Interviewer: One aspartate on the target's helical face is ringed by side chains from the nanobody's CDR2. The target is a Calidithermus protein of the histidine phosphatase superfamily (branch 1), possibly a single domain of it.

Target: MAPRLLLLLWLGSVALGQGLQGPELLGELRKGGYVIYFRHAETDQSQGPLELANKDRIPADYLDCSLQRNLDARGREQALAIGRAFRELGIPVGAVLSSPYCRCRDTAELAFGRSARSDVLLGVGVTEAEMRAKLPEFRRLLSTPPAPGTNTVLVAHLGPLNYLTDRAIELEQGEAAVIRPLGERGYGLVARLEPEGWARLAAR

Starting nanobody: DVQLVESGGGLVQPGGSLRLSCAASESIFSGNAMAWYRQGPGEQRELVAVITSSGNTVYADSVKGRFTISRDNAKNMVYLLMSNLRPEDTAVYYCNRYYHGPWGQGTQVTVSS

With each chain numbered sequentially, how do they meet?

Designer: That aspartate is the target's Asp106, hydrogen-bonded by the binder's Thr52, Ser54 and Asn56. CDR1 pairs backbone to backbone with the target's Gly113 and Ser115, while CDR3 rests against its Leu80, Leu110, Arg87 and Phe112. Every structure and outcome here is a computed prediction, untested by experiment.

Interviewer: The first step makes S54T and N56D in CDR2. What happens?

Designer: Both original residues hydrogen-bond to the target's Asp106, with Ser54 also bonding to its Arg105 and Asn56 leaning on its Arg76. The variant scores far below the start, which remains the working design. No reliable binding pose emerges. Placing a carboxylate beside Asp106 probably causes repulsion, though threonine's added methyl could also crowd the site.

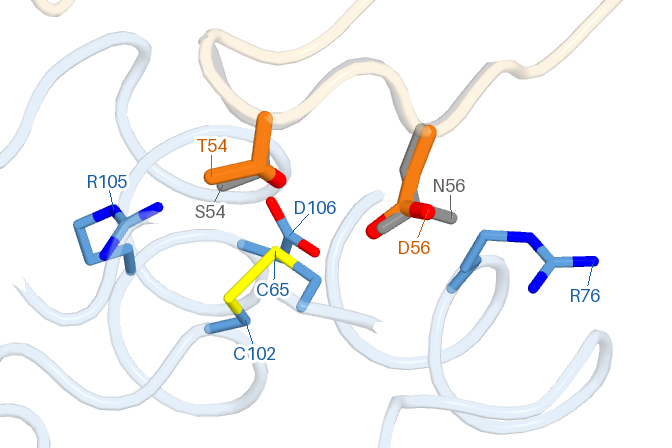
S54T and N56D overlaid on the earlier pose, with old side chains gray, new ones orange, and target Arg76, Arg105 and Asp106 blue. Each close-up shows one of several predicted models, with close polar atoms joined by dashes; a bond that most other predictions lack is treated as absent in the text.

Interviewer: What about Y98F in CDR3?

Designer: The binder's Tyr98 lies against the target's Leu80 and Leu110. This swap outperforms the start in silico by a wide margin and becomes the working design. Phenylalanine touches the same leucines, so the likely benefit is shedding a polar hydroxyl that suits such greasy surroundings poorly.

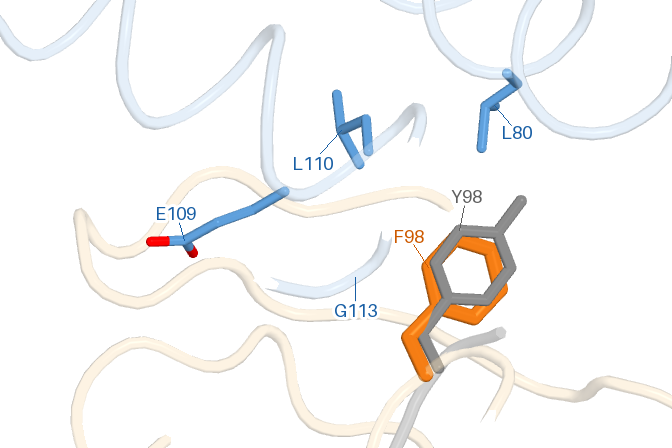
Y98F beside target Leu80 and Leu110.

Interviewer: And S53R, S54Y and H100M together?

Designer: The binder's Ser53 hydrogen-bonds to the target's Glu109, Ser54 sits against Cys102 while bonding to Arg105 and Asp106, and His100 grazes Phe112 and Arg114. The trio scores far below the working design and is dropped. The prediction cannot place it convincingly. Large side chains may not fit where the serines nestle against the helix, but the blame cannot be divided.

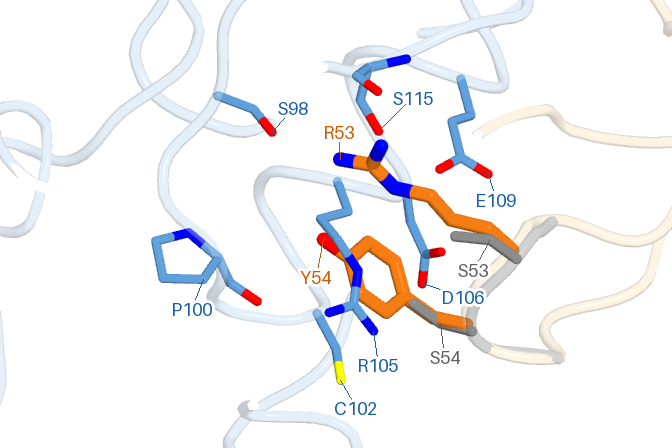
S53R and S54Y superimposed on the earlier pose, near target Arg105, Asp106 and Glu109.

Interviewer: How do A33H, N56Y and Y99E fare?

Designer: The binder's Ala33 touches the target's Glu109 and pairs with the Gly113 backbone, and Asn56 bonds to Asp106. Its Tyr99 covers Arg87, Ala111 and Phe112, hydrogen-bonding to Arg87 and the Leu110 backbone. The variant underperforms badly in silico and is set aside. Without a trustworthy pose, I can only suspect crowding at 33 and 56, or lost nonpolar surface at 99.

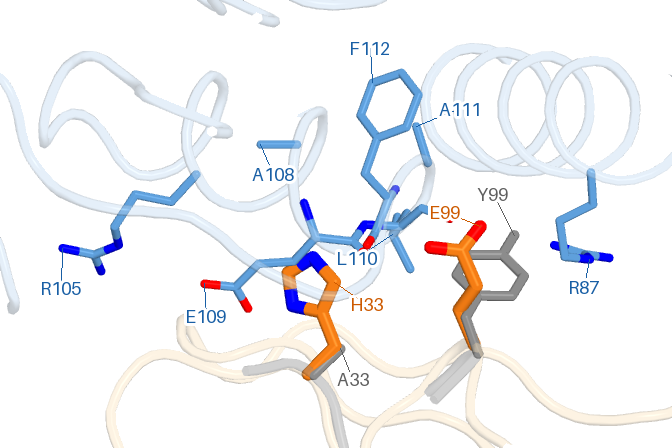
A33H and Y99E laid onto the earlier pose, near target Arg87, Glu109 and Phe112.

Interviewer: Next come N32D and S53Y.

Designer: The binder's Asn32 only brushes the target's Glu109, Gly113 and Arg114, while Ser53 holds Glu109 through both side chain and backbone. The pair scores below the working design, so neither stays. Asp32 remains peripheral. Tyr53 reaches the target's Leu63 but keeps only the backbone bond to Glu109. Elsewhere, the binder's Ser54 loses its bond to Asp106 and Tyr99 its bond to Arg87. Ala33 and Tyr99 gain other contacts, which apparently do not compensate.

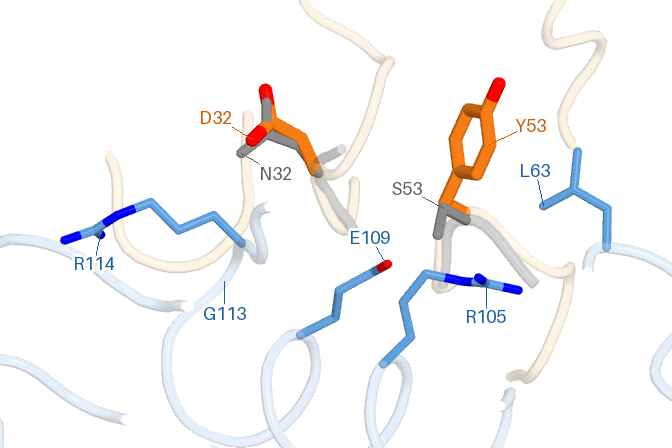
N32D and S53Y with target Leu63, Glu109 and Arg114.

Interviewer: What does H100Y do alone?

Designer: The binder's His100 makes only glancing contact with the target's Phe112 and Arg114. The swap scores about level with the working design and is not adopted. The tyrosine finds no lasting partner here, so little seems gained or lost.

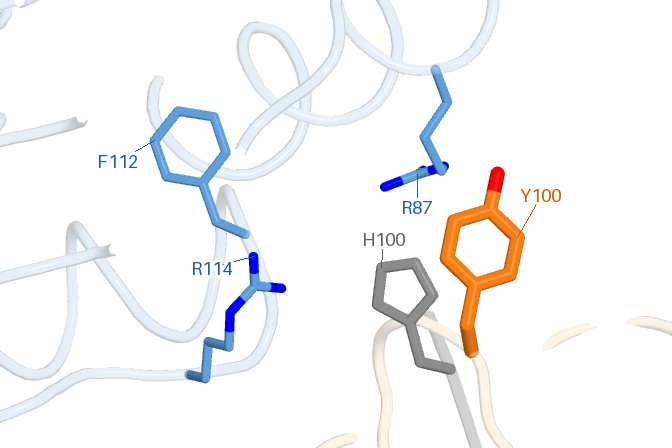
H100Y near target Phe112 and Arg114.

Interviewer: And Y99G, next door?

Designer: That removes the binder ring spanning the target's Arg87, Ala111 and Phe112, along with its hydrogen bonds. It underperforms in silico, and Tyr99 stays. Glycine keeps no persistent contact, which suggests this patch needs a side chain to cover it.

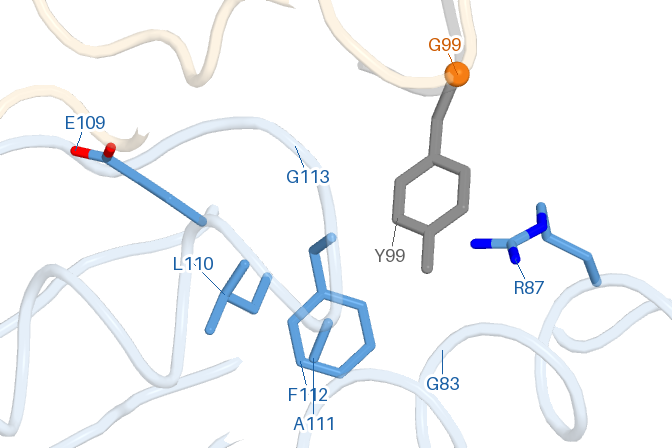
Y99G facing target Arg87, Ala111 and Phe112.

Interviewer: What about G31M with Y99F?

Designer: The binder's Gly31 pairs with the backbone of the target's Ser115, and Tyr99 has the contacts just described. This combination scores below the working design and is discarded. Met31 keeps the pairing and adds contact with the target's Ser115, Ala116 and Arg117. Phe99 covers much the same patch as tyrosine, without the hydrogen bonds. Either swap could be responsible, and the added contact is evidently no guarantee of improvement.

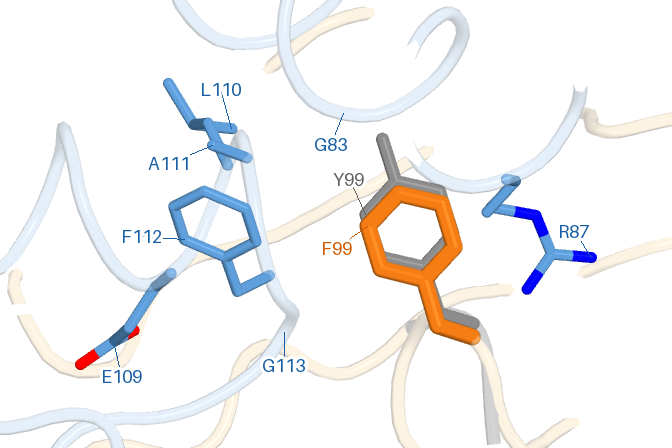
Y99F beside target Arg87, Ala111, Phe112 and Gly113.

Interviewer: Back in CDR2, how do S53T and N56S turn out?

Designer: The binder's Ser53 bonds to the target's Glu109, and Asn56 to Asp106. The pair scores above the working design, and both swaps are carried forward. Thr53 retains the Glu109 bonds, nestles against that residue and adds a hydrogen bond to the target's Arg105. Ser56 still bonds to Asp106. Small hydroxyl side chains seem well matched to this charged helix, though neither swap is tested alone.

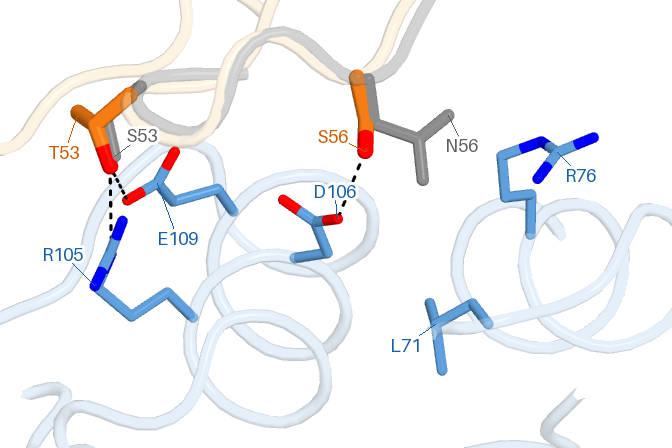
S53T and N56S with target Arg105, Asp106 and Glu109.

Interviewer: Then N32S and T57Q?

Designer: Both positions are on the binder's fringe: Asn32 skims the target's Glu109, Gly113 and Arg114, and Thr57 skims Arg76. The result is roughly a tie in silico, leaving the working design unchanged. The replacements touch the same residues just as lightly, which probably explains the indifference.

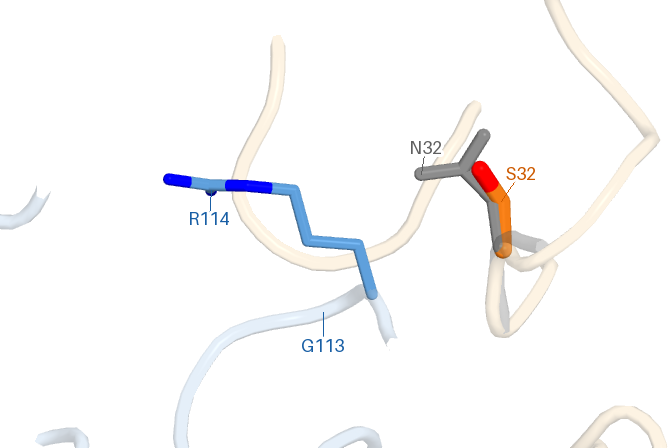
N32S near target Gly113 and Arg114.

Interviewer: What follows from S54G, V58A and F98L?

Designer: The binder's Ser54 bonds to the target's Arg105 and Asp106, Val58 rests on Leu80, and Phe98 contacts Leu80 and Leu110. The variant falls far below the working design in score and is rejected. Gly54 loses the hydrogen bonds, and the binder's Ser56 also lets go of Asp106. Ala58 hardly reaches Leu80, while Leu98 leaves it, touching Leu110 and Gly113. Shrinking all three probably loosens the polar and hydrophobic contacts at once.

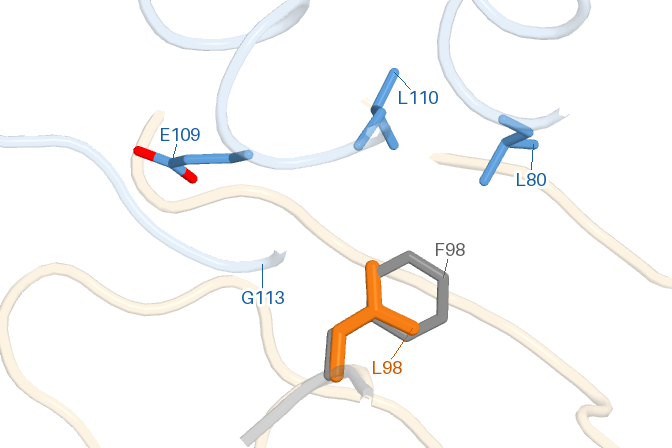
F98L among target Leu80, Leu110 and Gly113.

Interviewer: And T57W by itself?

Designer: The binder's Thr57 has only that faint contact with the target's Arg76. Tryptophan underperforms it in silico, so threonine remains. The new residue gains a backbone hydrogen bond to Arg76, and the contacts do not explain the decline.

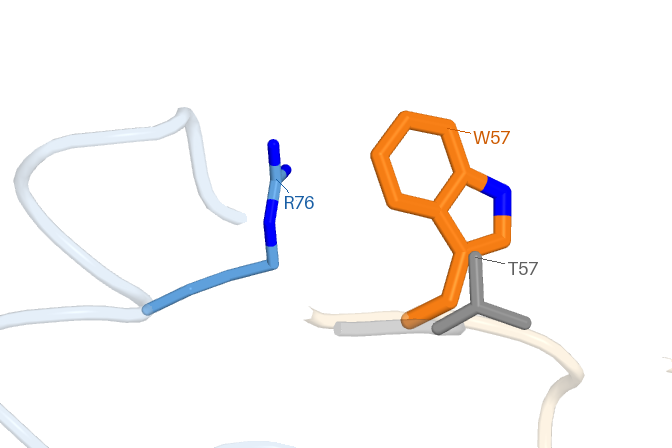
T57W beside target Arg76.

Interviewer: T53S and F98Y restore two starting residues. What then?

Designer: The binder's Thr53 engages the target's Arg105 and Glu109, and Phe98 lies on Leu80 and Leu110. The double reversal scores below the working design and is not kept. Ser53 bonds only to Glu109. Tyr98 touches the same leucines, but the binder's Tyr99 loses its bond to the Leu110 backbone. This agrees with the earlier gains, perhaps because the hydroxyl at 98 disturbs how CDR3 sits.

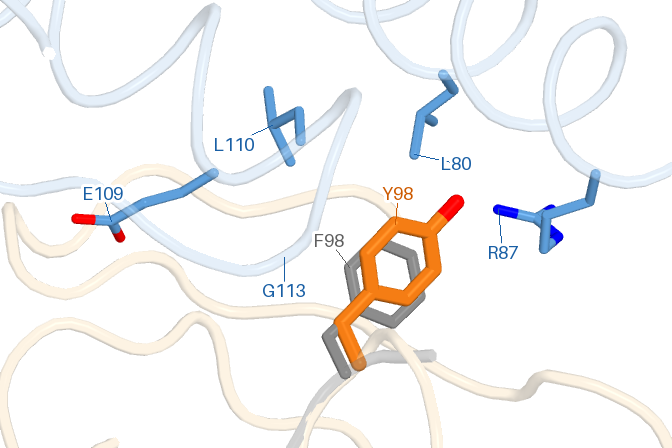
F98Y with target Leu80, Arg87 and Leu110.

Interviewer: How about T53P and S54L?

Designer: Between them, the binder's Thr53 and Ser54 hydrogen-bond to the target's Arg105, Asp106 and Glu109, and Ser54 also touches Cys102. In silico the variant underperforms severely and goes no further. No dependable pose is found. Both hydroxyls disappear and proline cannot donate a backbone hydrogen bond, so the loop probably loses its hold on the helix.

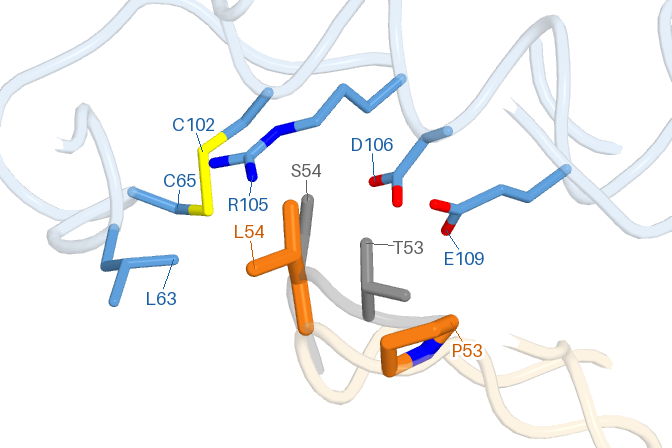
T53P and S54L near target Cys102, Arg105, Asp106 and Glu109.

Interviewer: And S54K, V58G and Y99R?

Designer: These replace the binder's serine at the target's Arg105 and Asp106, its valine on Leu80, and its tyrosine over Arg87 and Phe112. The set scores far below the working design, which stands. Its placement on the target is uncertain. New positive charges near the target's arginines could be repelled, and glycine offers Leu80 no side chain, but no single cause is isolated.

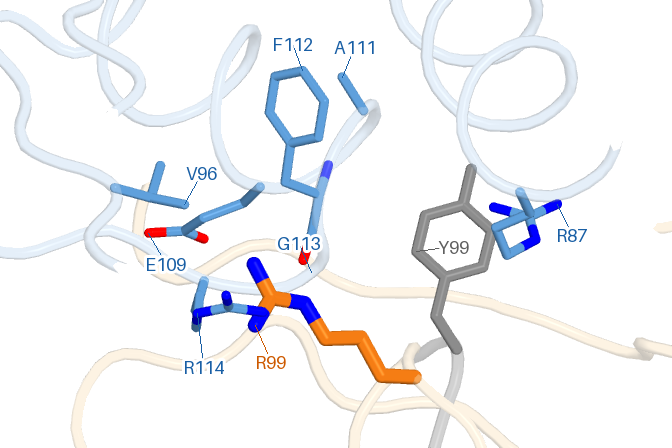
Y99R overlaid on the earlier pose, near target Arg87, Phe112 and Arg114.

Interviewer: What comes of F29L, Y99L and H100Y?

Designer: The binder's Phe29, in CDR1, has no consistent target contact. Tyr99 covers the target's Arg87, Ala111 and Phe112 and makes its hydrogen bonds, while His100 just brushes Arg114. The trio outperforms the working design in silico and replaces it. Leu29 stays off the target, Leu99 rests on Arg87 and Phe112 without hydrogen bonds, and the binder's Ala33 loses its contact with Glu109. Tyr100 now lies on Gly113 and bonds to Arg114 and the Phe112 backbone. Since H100Y alone made little difference earlier, the smaller residue at 99 may let this ring settle, though the credit belongs to the combination.

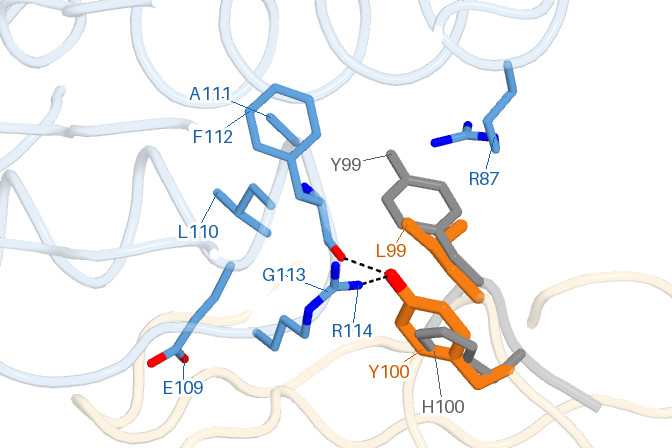
Y99L and H100Y with target Arg87, Phe112, Gly113 and Arg114.

Interviewer: What does Y100F do to that arrangement?

Designer: It takes the hydroxyl off the binder's Tyr100, which touches the target's Gly113 and bonds to Phe112 and Arg114. The variant scores about the same, so tyrosine stays. Phe100 lies against Gly113 and Arg114 with no hydrogen bonds, suggesting that the ring's contact matters more than those bonds.

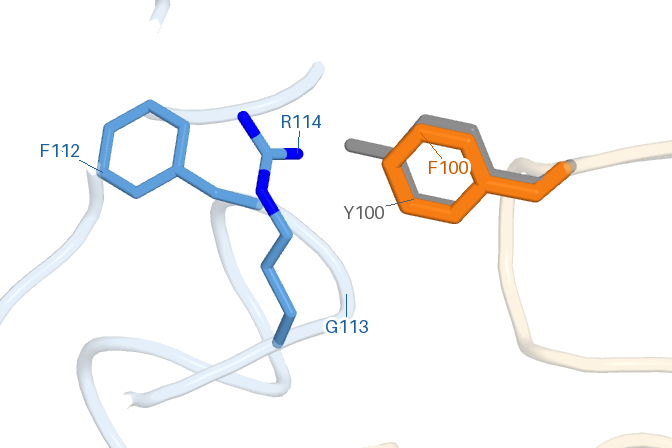
Y100F beside target Phe112, Gly113 and Arg114.

Interviewer: Which design is best overall?

Designer: The one carrying F29L, S53T, N56S, Y98F, Y99L and H100Y. It scores far above the start, and its interface is predicted with confidence.

Final nanobody: DVQLVESGGGLVQPGGSLRLSCAASESILSGNAMAWYRQGPGEQRELVAVITTSGSTVYADSVKGRFTISRDNAKNMVYLLMSNLRPEDTAVYYCNRFLYGPWGQGTQVTVSS

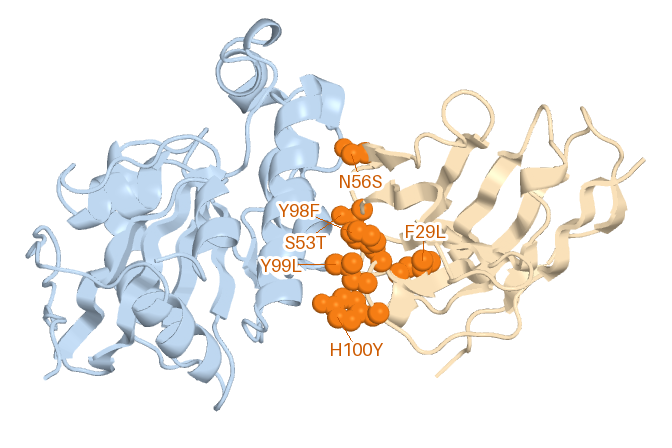
The final complex, with the target pale blue, the binder pale orange, and side chains that differ from the start as orange spheres.

Interviewer: So what does this target want from a binder?

Designer: The predictions favor small hydroxyl side chains against the target's Arg105, Asp106 and Glu109, supplied by the binder's Thr52, Thr53, Ser54 and Ser56. The target's Leu80 and Leu110 suit nonpolar partners: valine at binder position 58 and, most clearly, phenylalanine rather than tyrosine at 98. Leucine at 99 with an aromatic ring at 100 covers the target's Arg87 and the stretch from Phe112 to Arg114, while the binder's Gly31 and Ala33 keep the backbone pairing with Ser115 and Gly113.

They disfavor glycine at binder position 99 and tryptophan at 57. Bulky or charged residues at 53, 54 and 56 also look best avoided, as does shrinking the side chains over the target's Leu80, although that evidence comes from combined swaps. Every variant that replaces the binder's Ser54 scores far lower, so it is a residue to keep.